User: My target is an ABM domain-containing protein from the Bacteroidota/Chlorobiota group.

Target sequence: MPVPTALADPTLARCDRGTVRLCRCCGHVALWFNGIALTMTREEMGTMRDTLDAVREAAARPGAVWGWSLRAETGRQKVVFELWGDDADVLANLLHEADAVLDLDAILLQTLGPRPRS

Starting 70-residue minibinder: GRDWRLRIEVVLEEDGERSVFILEGRFRNASERAVRAFLRRIARRFRRRLRERPVSSSRDRRFRLYERLV

A model of the two together, with the target as the first chain:
Amino acid sequence: MPVPTALADPTLARCDRGTVRLCRCCGHVALWFNGIALTMTREEMGTMRDTLDAVREAAARPGAVWGWSLRAETGRQKVVFELWGDDADVLANLLHEADAVLDLDAILLQTLGPRPRS
Amino acid sequence: GRDWRLRIEVVLEEDGERSVFILEGRFRNASERAVRAFLRRIARRFRRRLRERPVSSSRDRRFRLYERLV
């Protein structure tokens, strides 16, 4: 049974460097960012976002750190994101937006029920 | 100062499955004191964010922070 959702469009978030999409077969999220693809549970996505946020908040002073390598190792995949310039900010915002859309989806399901994909 | 390489490892264990998120970055021309202060800020902020995030009652979550200085 596919995971119920009120969303008509599986795209949860989009920017010029990537997308996050909902996989309705399992409820995982598919991240594409700067040519790298990673599928995650929602909890994995939240942990990734929290890690990025903590580093971004702590690195508010300019000139101390000039780039990040983010490696994600799940039961399915091992991938590395190279984060240069504002990539860490862009990725964190993309994940934050996707998480907010999933929260909205949960509210809509309580009110309206599942919808077929459009 | 000197150049430092940092490794920050966050482990999520959920329902018997393990996921690891590893951030690596470089400090250029920094004192050890400045780098360690940065790591303390990260650890504090990450722990605060985890306490504030709702967790399913059936889920077990733990994290680990690692640092490595070059």

Where does the binder sit?

Model: Its second strand pairs with the target's backbone along S69 to E73, while its helix and sheet cover the target helix spanning E43 to A58, which has acidic residues beside a hydrophobic patch. All structures and outcomes here are computed, not measured.

User: What happens to the binder with I8->F + L23->S + I42->K?

Model: I8 grazes target V55, L23 sits against target T51, V55, W68 and L70, and I42 meets target A54 and V55. Predicted binding is far weaker, with no reliable pose. Polar side chains probably suit this patch poorly, though no mutation is isolated.

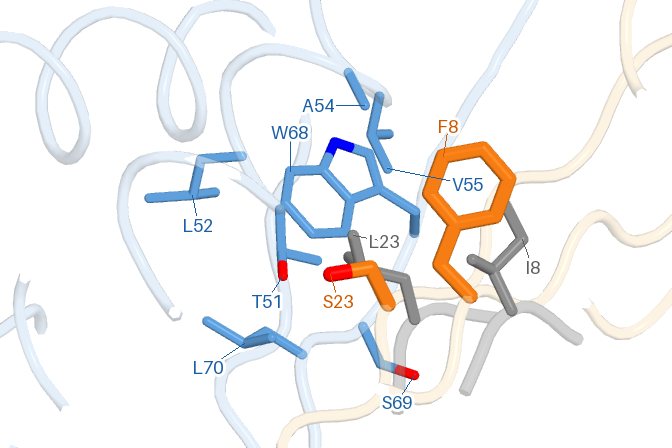
L23->S and I8->F near target T51, V55, W68 and L70, with old side chains gray, new ones orange and target residues blue. Throughout, dashed lines are the polar contacts of just the one model drawn; the text goes by what most predictions agree on, which may be fewer bonds.

User: And V20->I + L23->Y + G25->S?

Model: V20 pairs with target E73, L23 occupies the patch, and G25 skims target G67 and W68. The set is expected to reduce affinity sharply. No convincing complex emerges; tyrosine may be too bulky here.

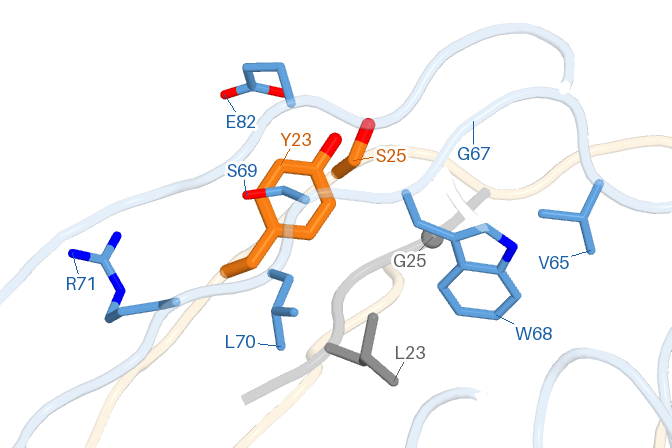
L23->Y and G25->S overlaid on the earlier pose, near target G67, W68 and L70.

User: What about E52->R?

Model: E52, on the binder's helix, has no stable target contact. Predicted binding is stronger, making this mutant the current lead. R52 also lacks a steady partner, but binder R59 now meets target E43, and binder R61 forms a salt bridge with target D50. Extra positive charge may suit this acidic surface.

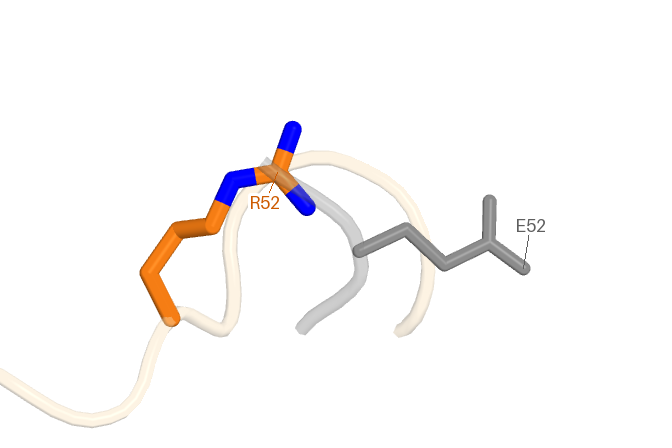
E52->R with the old binder overlaid on the new pose and no target residue near enough to draw.

User: Building on that, I22->L + E24->Q?

Model: I22 and E24 pair with the backbone of target R71 and S69, respectively. The combination is predicted to be very harmful. Both pairings survive, but binder I8 and V10 lose target W68 and T51, suggesting a shifted sheet.

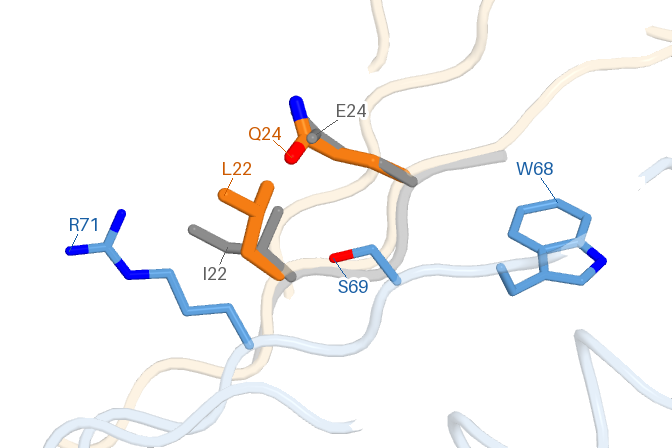
I22->L and E24->Q beside target W68, S69 and R71.

User: V20->T alone?

Model: V20 shares a backbone hydrogen bond with target E73. With threonine, predicted binding is weaker. That bond persists while binder F46 trades target A54 for D50, which offers no clear explanation.

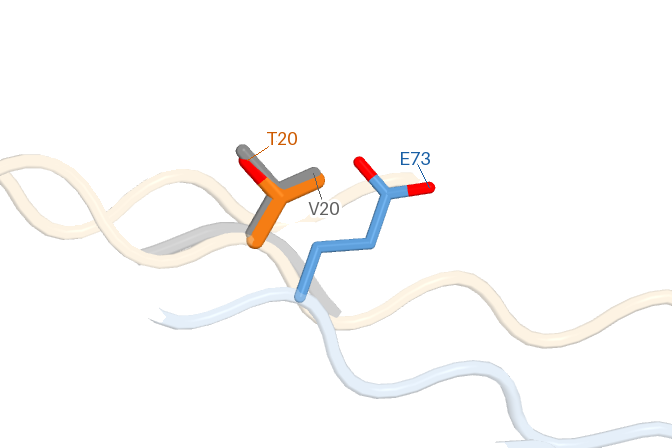
V20->T beside target E73.

User: How does S19->A + R41->W fare?

Model: S19 hydrogen-bonds to target E44, and R41 to the backbone of target A58. Expected affinity drops greatly. A19 still touches target E44 and W41 lies against target E57 and R61, but this packing apparently cannot replace the lost hydrogen bonds.

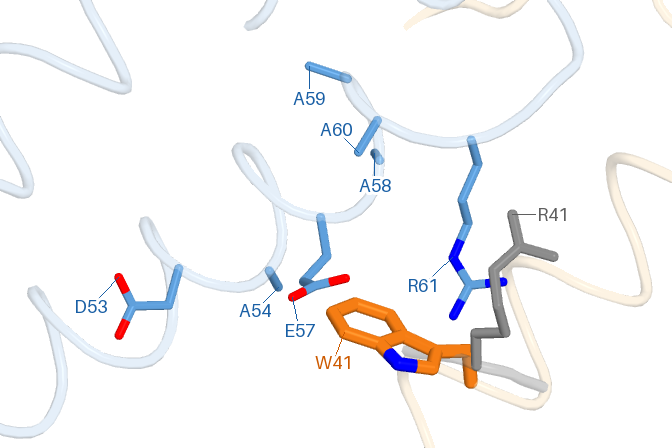
R41->W near target E57, A58 and R61.

User: E14->P + E17->L?

Model: E14 hydrogen-bonds to target T41 and touches target E43, while E17 brushes target G75. Predicted binding is much weaker. P14 keeps the packing but loses the hydrogen bond, and L17 has no steady partner. Proline may also distort the first strand.

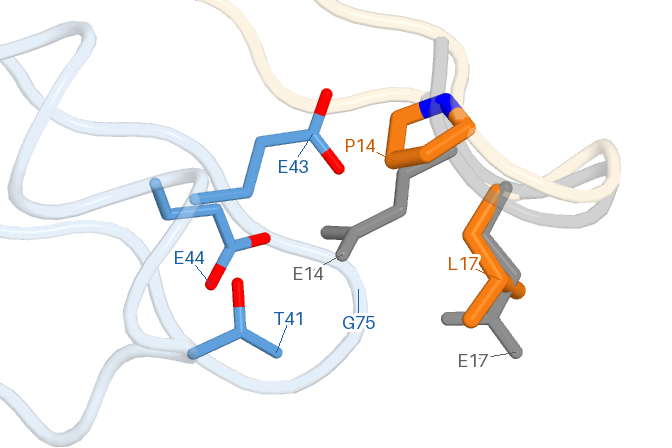
E14->P and E17->L with target T41, E43, E44 and G75.

User: What does R26->E do?

Model: R26 only skirts target A64 to G67. The charge reversal is predicted to be harmful. E26 stays peripheral, but binder R59 and R61 lose target E43 and D50, again suggesting that overall charge matters.

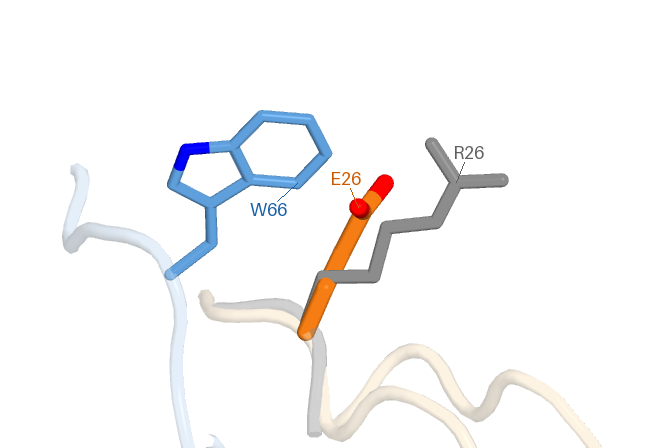
R26->E near target W66.

User: And L23->I?

Model: L23 nestles among target T51, V55, W68 and L70. Its isomer is expected to reduce affinity greatly. I23 keeps those neighbors and adds target L52, but binder I8 loses target W68. Branching next to the backbone may fit poorly here.

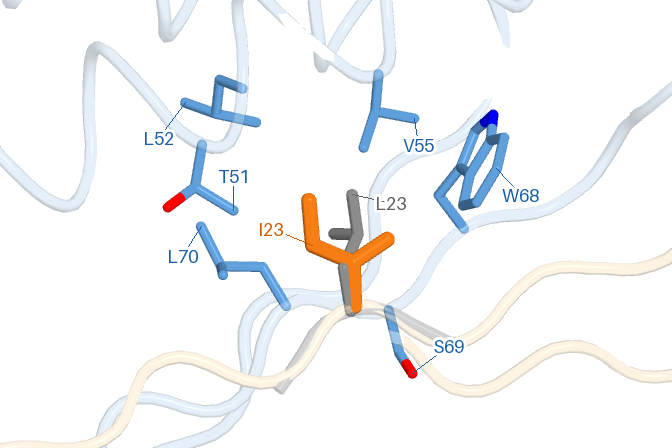
L23->I among target T51, L52, V55, W68 and L70.

User: L23->M + R45->N + R49->W?

Model: L23 fills that same patch. On the binder's helix, R45 forms a salt bridge with target E57, and R49 with target D53 and E57. Together the mutations are predicted to be helpful, and all enter the current lead. M23 additionally reaches target L52, N45 hydrogen-bonds to the backbone of target A54, and W49 covers target D50, D53, A54 and E57. Flexible methionine and broader packing may outweigh the lost salt bridges, but the credit cannot be divided.

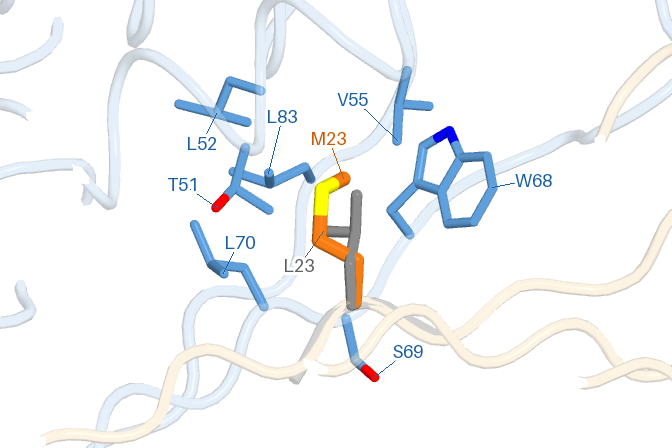
L23->M among target T51, L52, V55, W68 and L70.

User: From there, N29->T + R41->N?

Model: N29 has a backbone hydrogen bond with target R61, and R41 bonds to the backbone of target A58 and A59. Predicted binding is far weaker. T29 loses steady contact, and N41 merely touches target A58, probably being too short to make arginine's bonds.

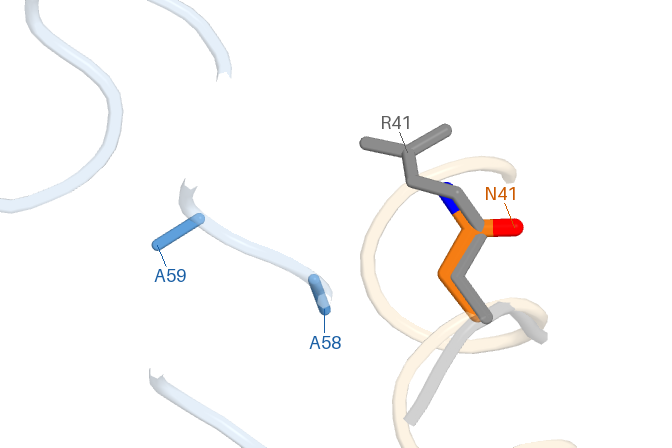
R41->N beside target A58 and A59.

User: What about E14->Q + M23->K + E24->A?

Model: E14 bonds to target T41, M23 sits in the hydrophobic patch, and E24 pairs with target S69. This set is predicted to be severely harmful and yields no dependable pose. Burying lysine's charge is a plausible cause.

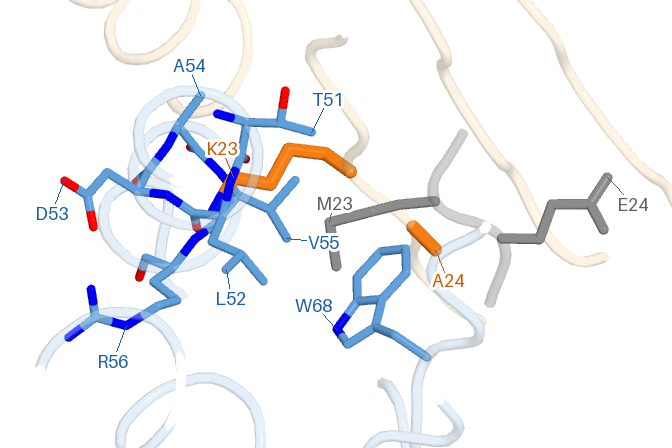
M23->K and E24->A overlaid on the earlier pose, near target T51, L52, V55 and W68.

User: E24->D + R48->M?

Model: E24 pairs with target S69, and R48 forms a salt bridge with target E57. Expected affinity falls steeply, and the binder cannot be placed with confidence. Aspartate's low strand preference or the missing positive charge could be responsible.

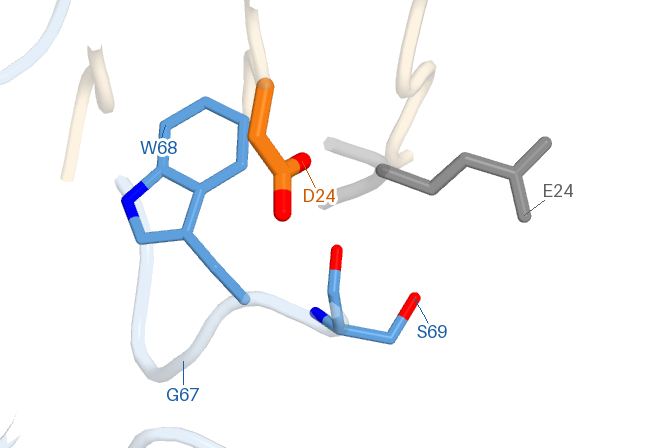
E24->D overlaid on the earlier pose, near target G67, W68 and S69.

User: How about R26->V + W49->F?

Model: R26 grazes target A64 to G67, and W49 covers target D50, D53, A54 and E57. The pair is expected to enhance affinity and joins the current lead. V26 remains peripheral, while F49 keeps all those partners except E57. The contacts don't explain the gain, though valine may stabilize the strand.

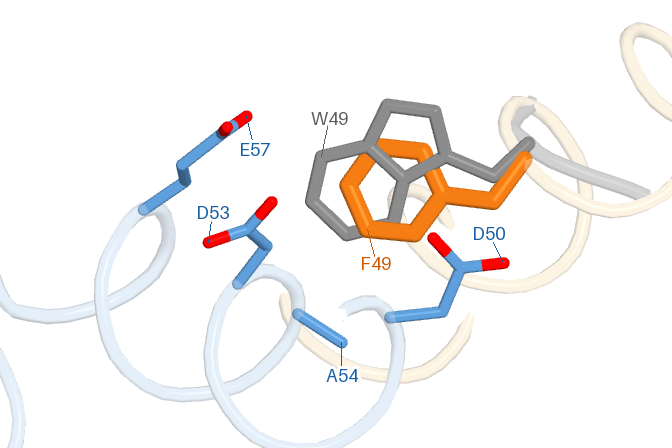
W49->F against target D50, D53, A54 and E57.

User: R18->S?

Model: R18 lightly contacts target E73 and G75. The mutation is predicted to be harmless but no help, so the current lead stands. S18 is equally marginal, probably explaining the tolerance.

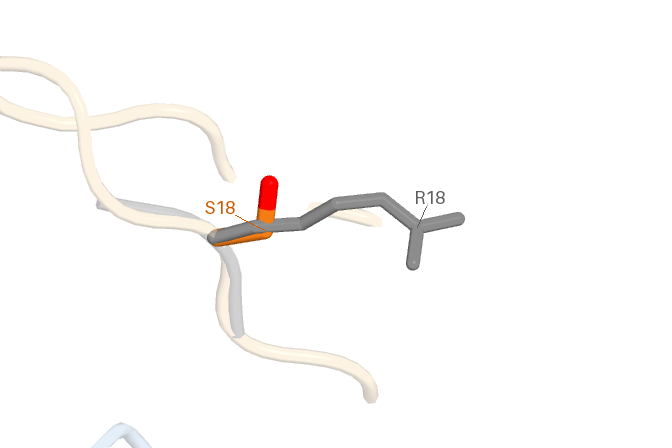
R18->S, with no target residue near enough to draw.

User: And E14->F + V20->I + G25->F?

Model: E14 bonds to target T41, V20 pairs with target E73, and G25 skims target V65, G67 and W68. Predicted binding is weaker. I20 stays paired, but F14 loses the hydrogen bond. F25 presses against target V55 and W68, perhaps crowding binder I8, V10 and M23, which all lose packing.

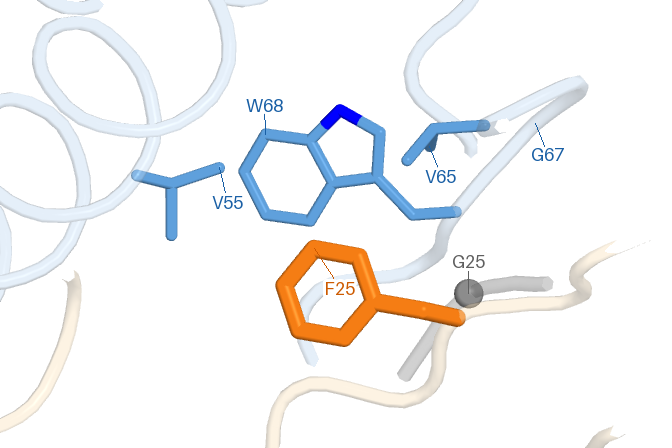
G25->F near target V55, V65, G67 and W68.

User: L6->A + V10->I + R53->G?

Model: L6 brushes target W68, V10 rests on target T51, and R53 forms a salt bridge with target E43. The set is expected to reduce affinity greatly. I10 retains its contact, while A6 and G53 have no steady partners. The lost salt bridge and a looser fold may both contribute.

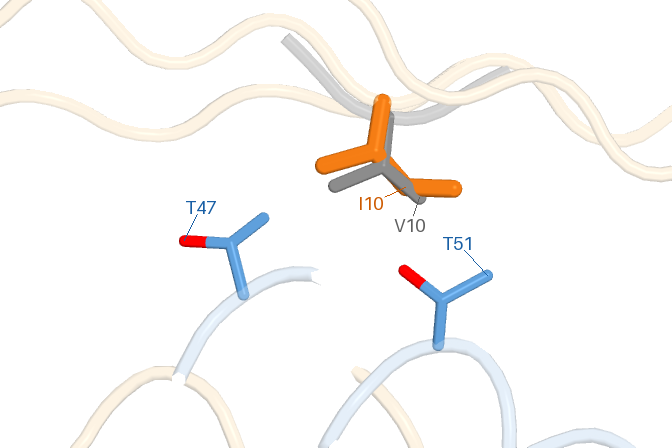
V10->I near target T47 and T51.

User: Which design comes out best?

Model: The current lead, whose predicted binding is far stronger than the starting design's, with a confidently modelled interface. Relative to the start, it carries L23->M + R26->V + R45->N + R49->F + E52->R.

Final sequence: GRDWRLRIEVVLEEDGERSVFIMEGVFRNASERAVRAFLRRIARNFRRFLRRRPVSSSRDRRFRLYERLV

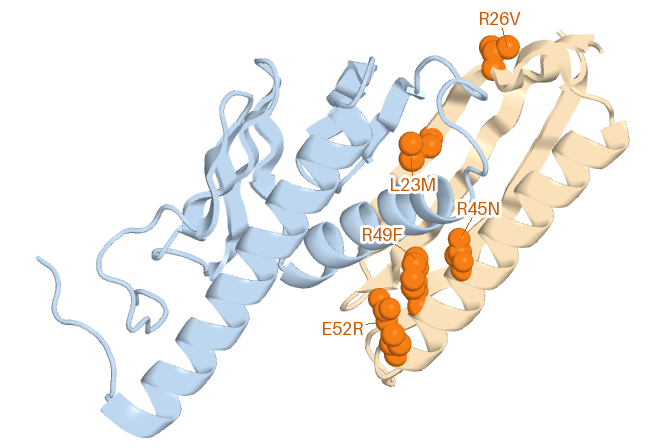
The final complex, with the target pale blue, the binder pale orange and side chains changed from the start as orange spheres.

User: What does this target want from a binder?

Model: The predictions favor a strand whose positions 20, 22, 24 and 28 pair with the backbone of target E73, R71, S69 and A64. Side chains matter even there: every mutant replacing binder V20, I22 or E24 has weaker predicted binding, although only V20->T is tried alone.

Hydrophobic binder residues F21, M23, F27, F38, I42 and F46 form the modelled center, supported by I8 and V10. Position 23 appears to suit methionine or leucine, and position 49 an aromatic ring lying along the target helix. Around them, the favored designs have hydrogen bonds from binder E14, S19, R41 and N45, plus arginines at 48, 53, 59 and 61 facing the target's acidic residues.

The predictions argue against isoleucine at 23, threonine at 20 and glutamate at 26 or 52. Less certainly, since the evidence comes from combined mutations, they also disfavor polar or aromatic residues at 23, bulk at 25, proline in the first strand, and removing the rim's hydrogen bonds or salt bridges without a compensating contact.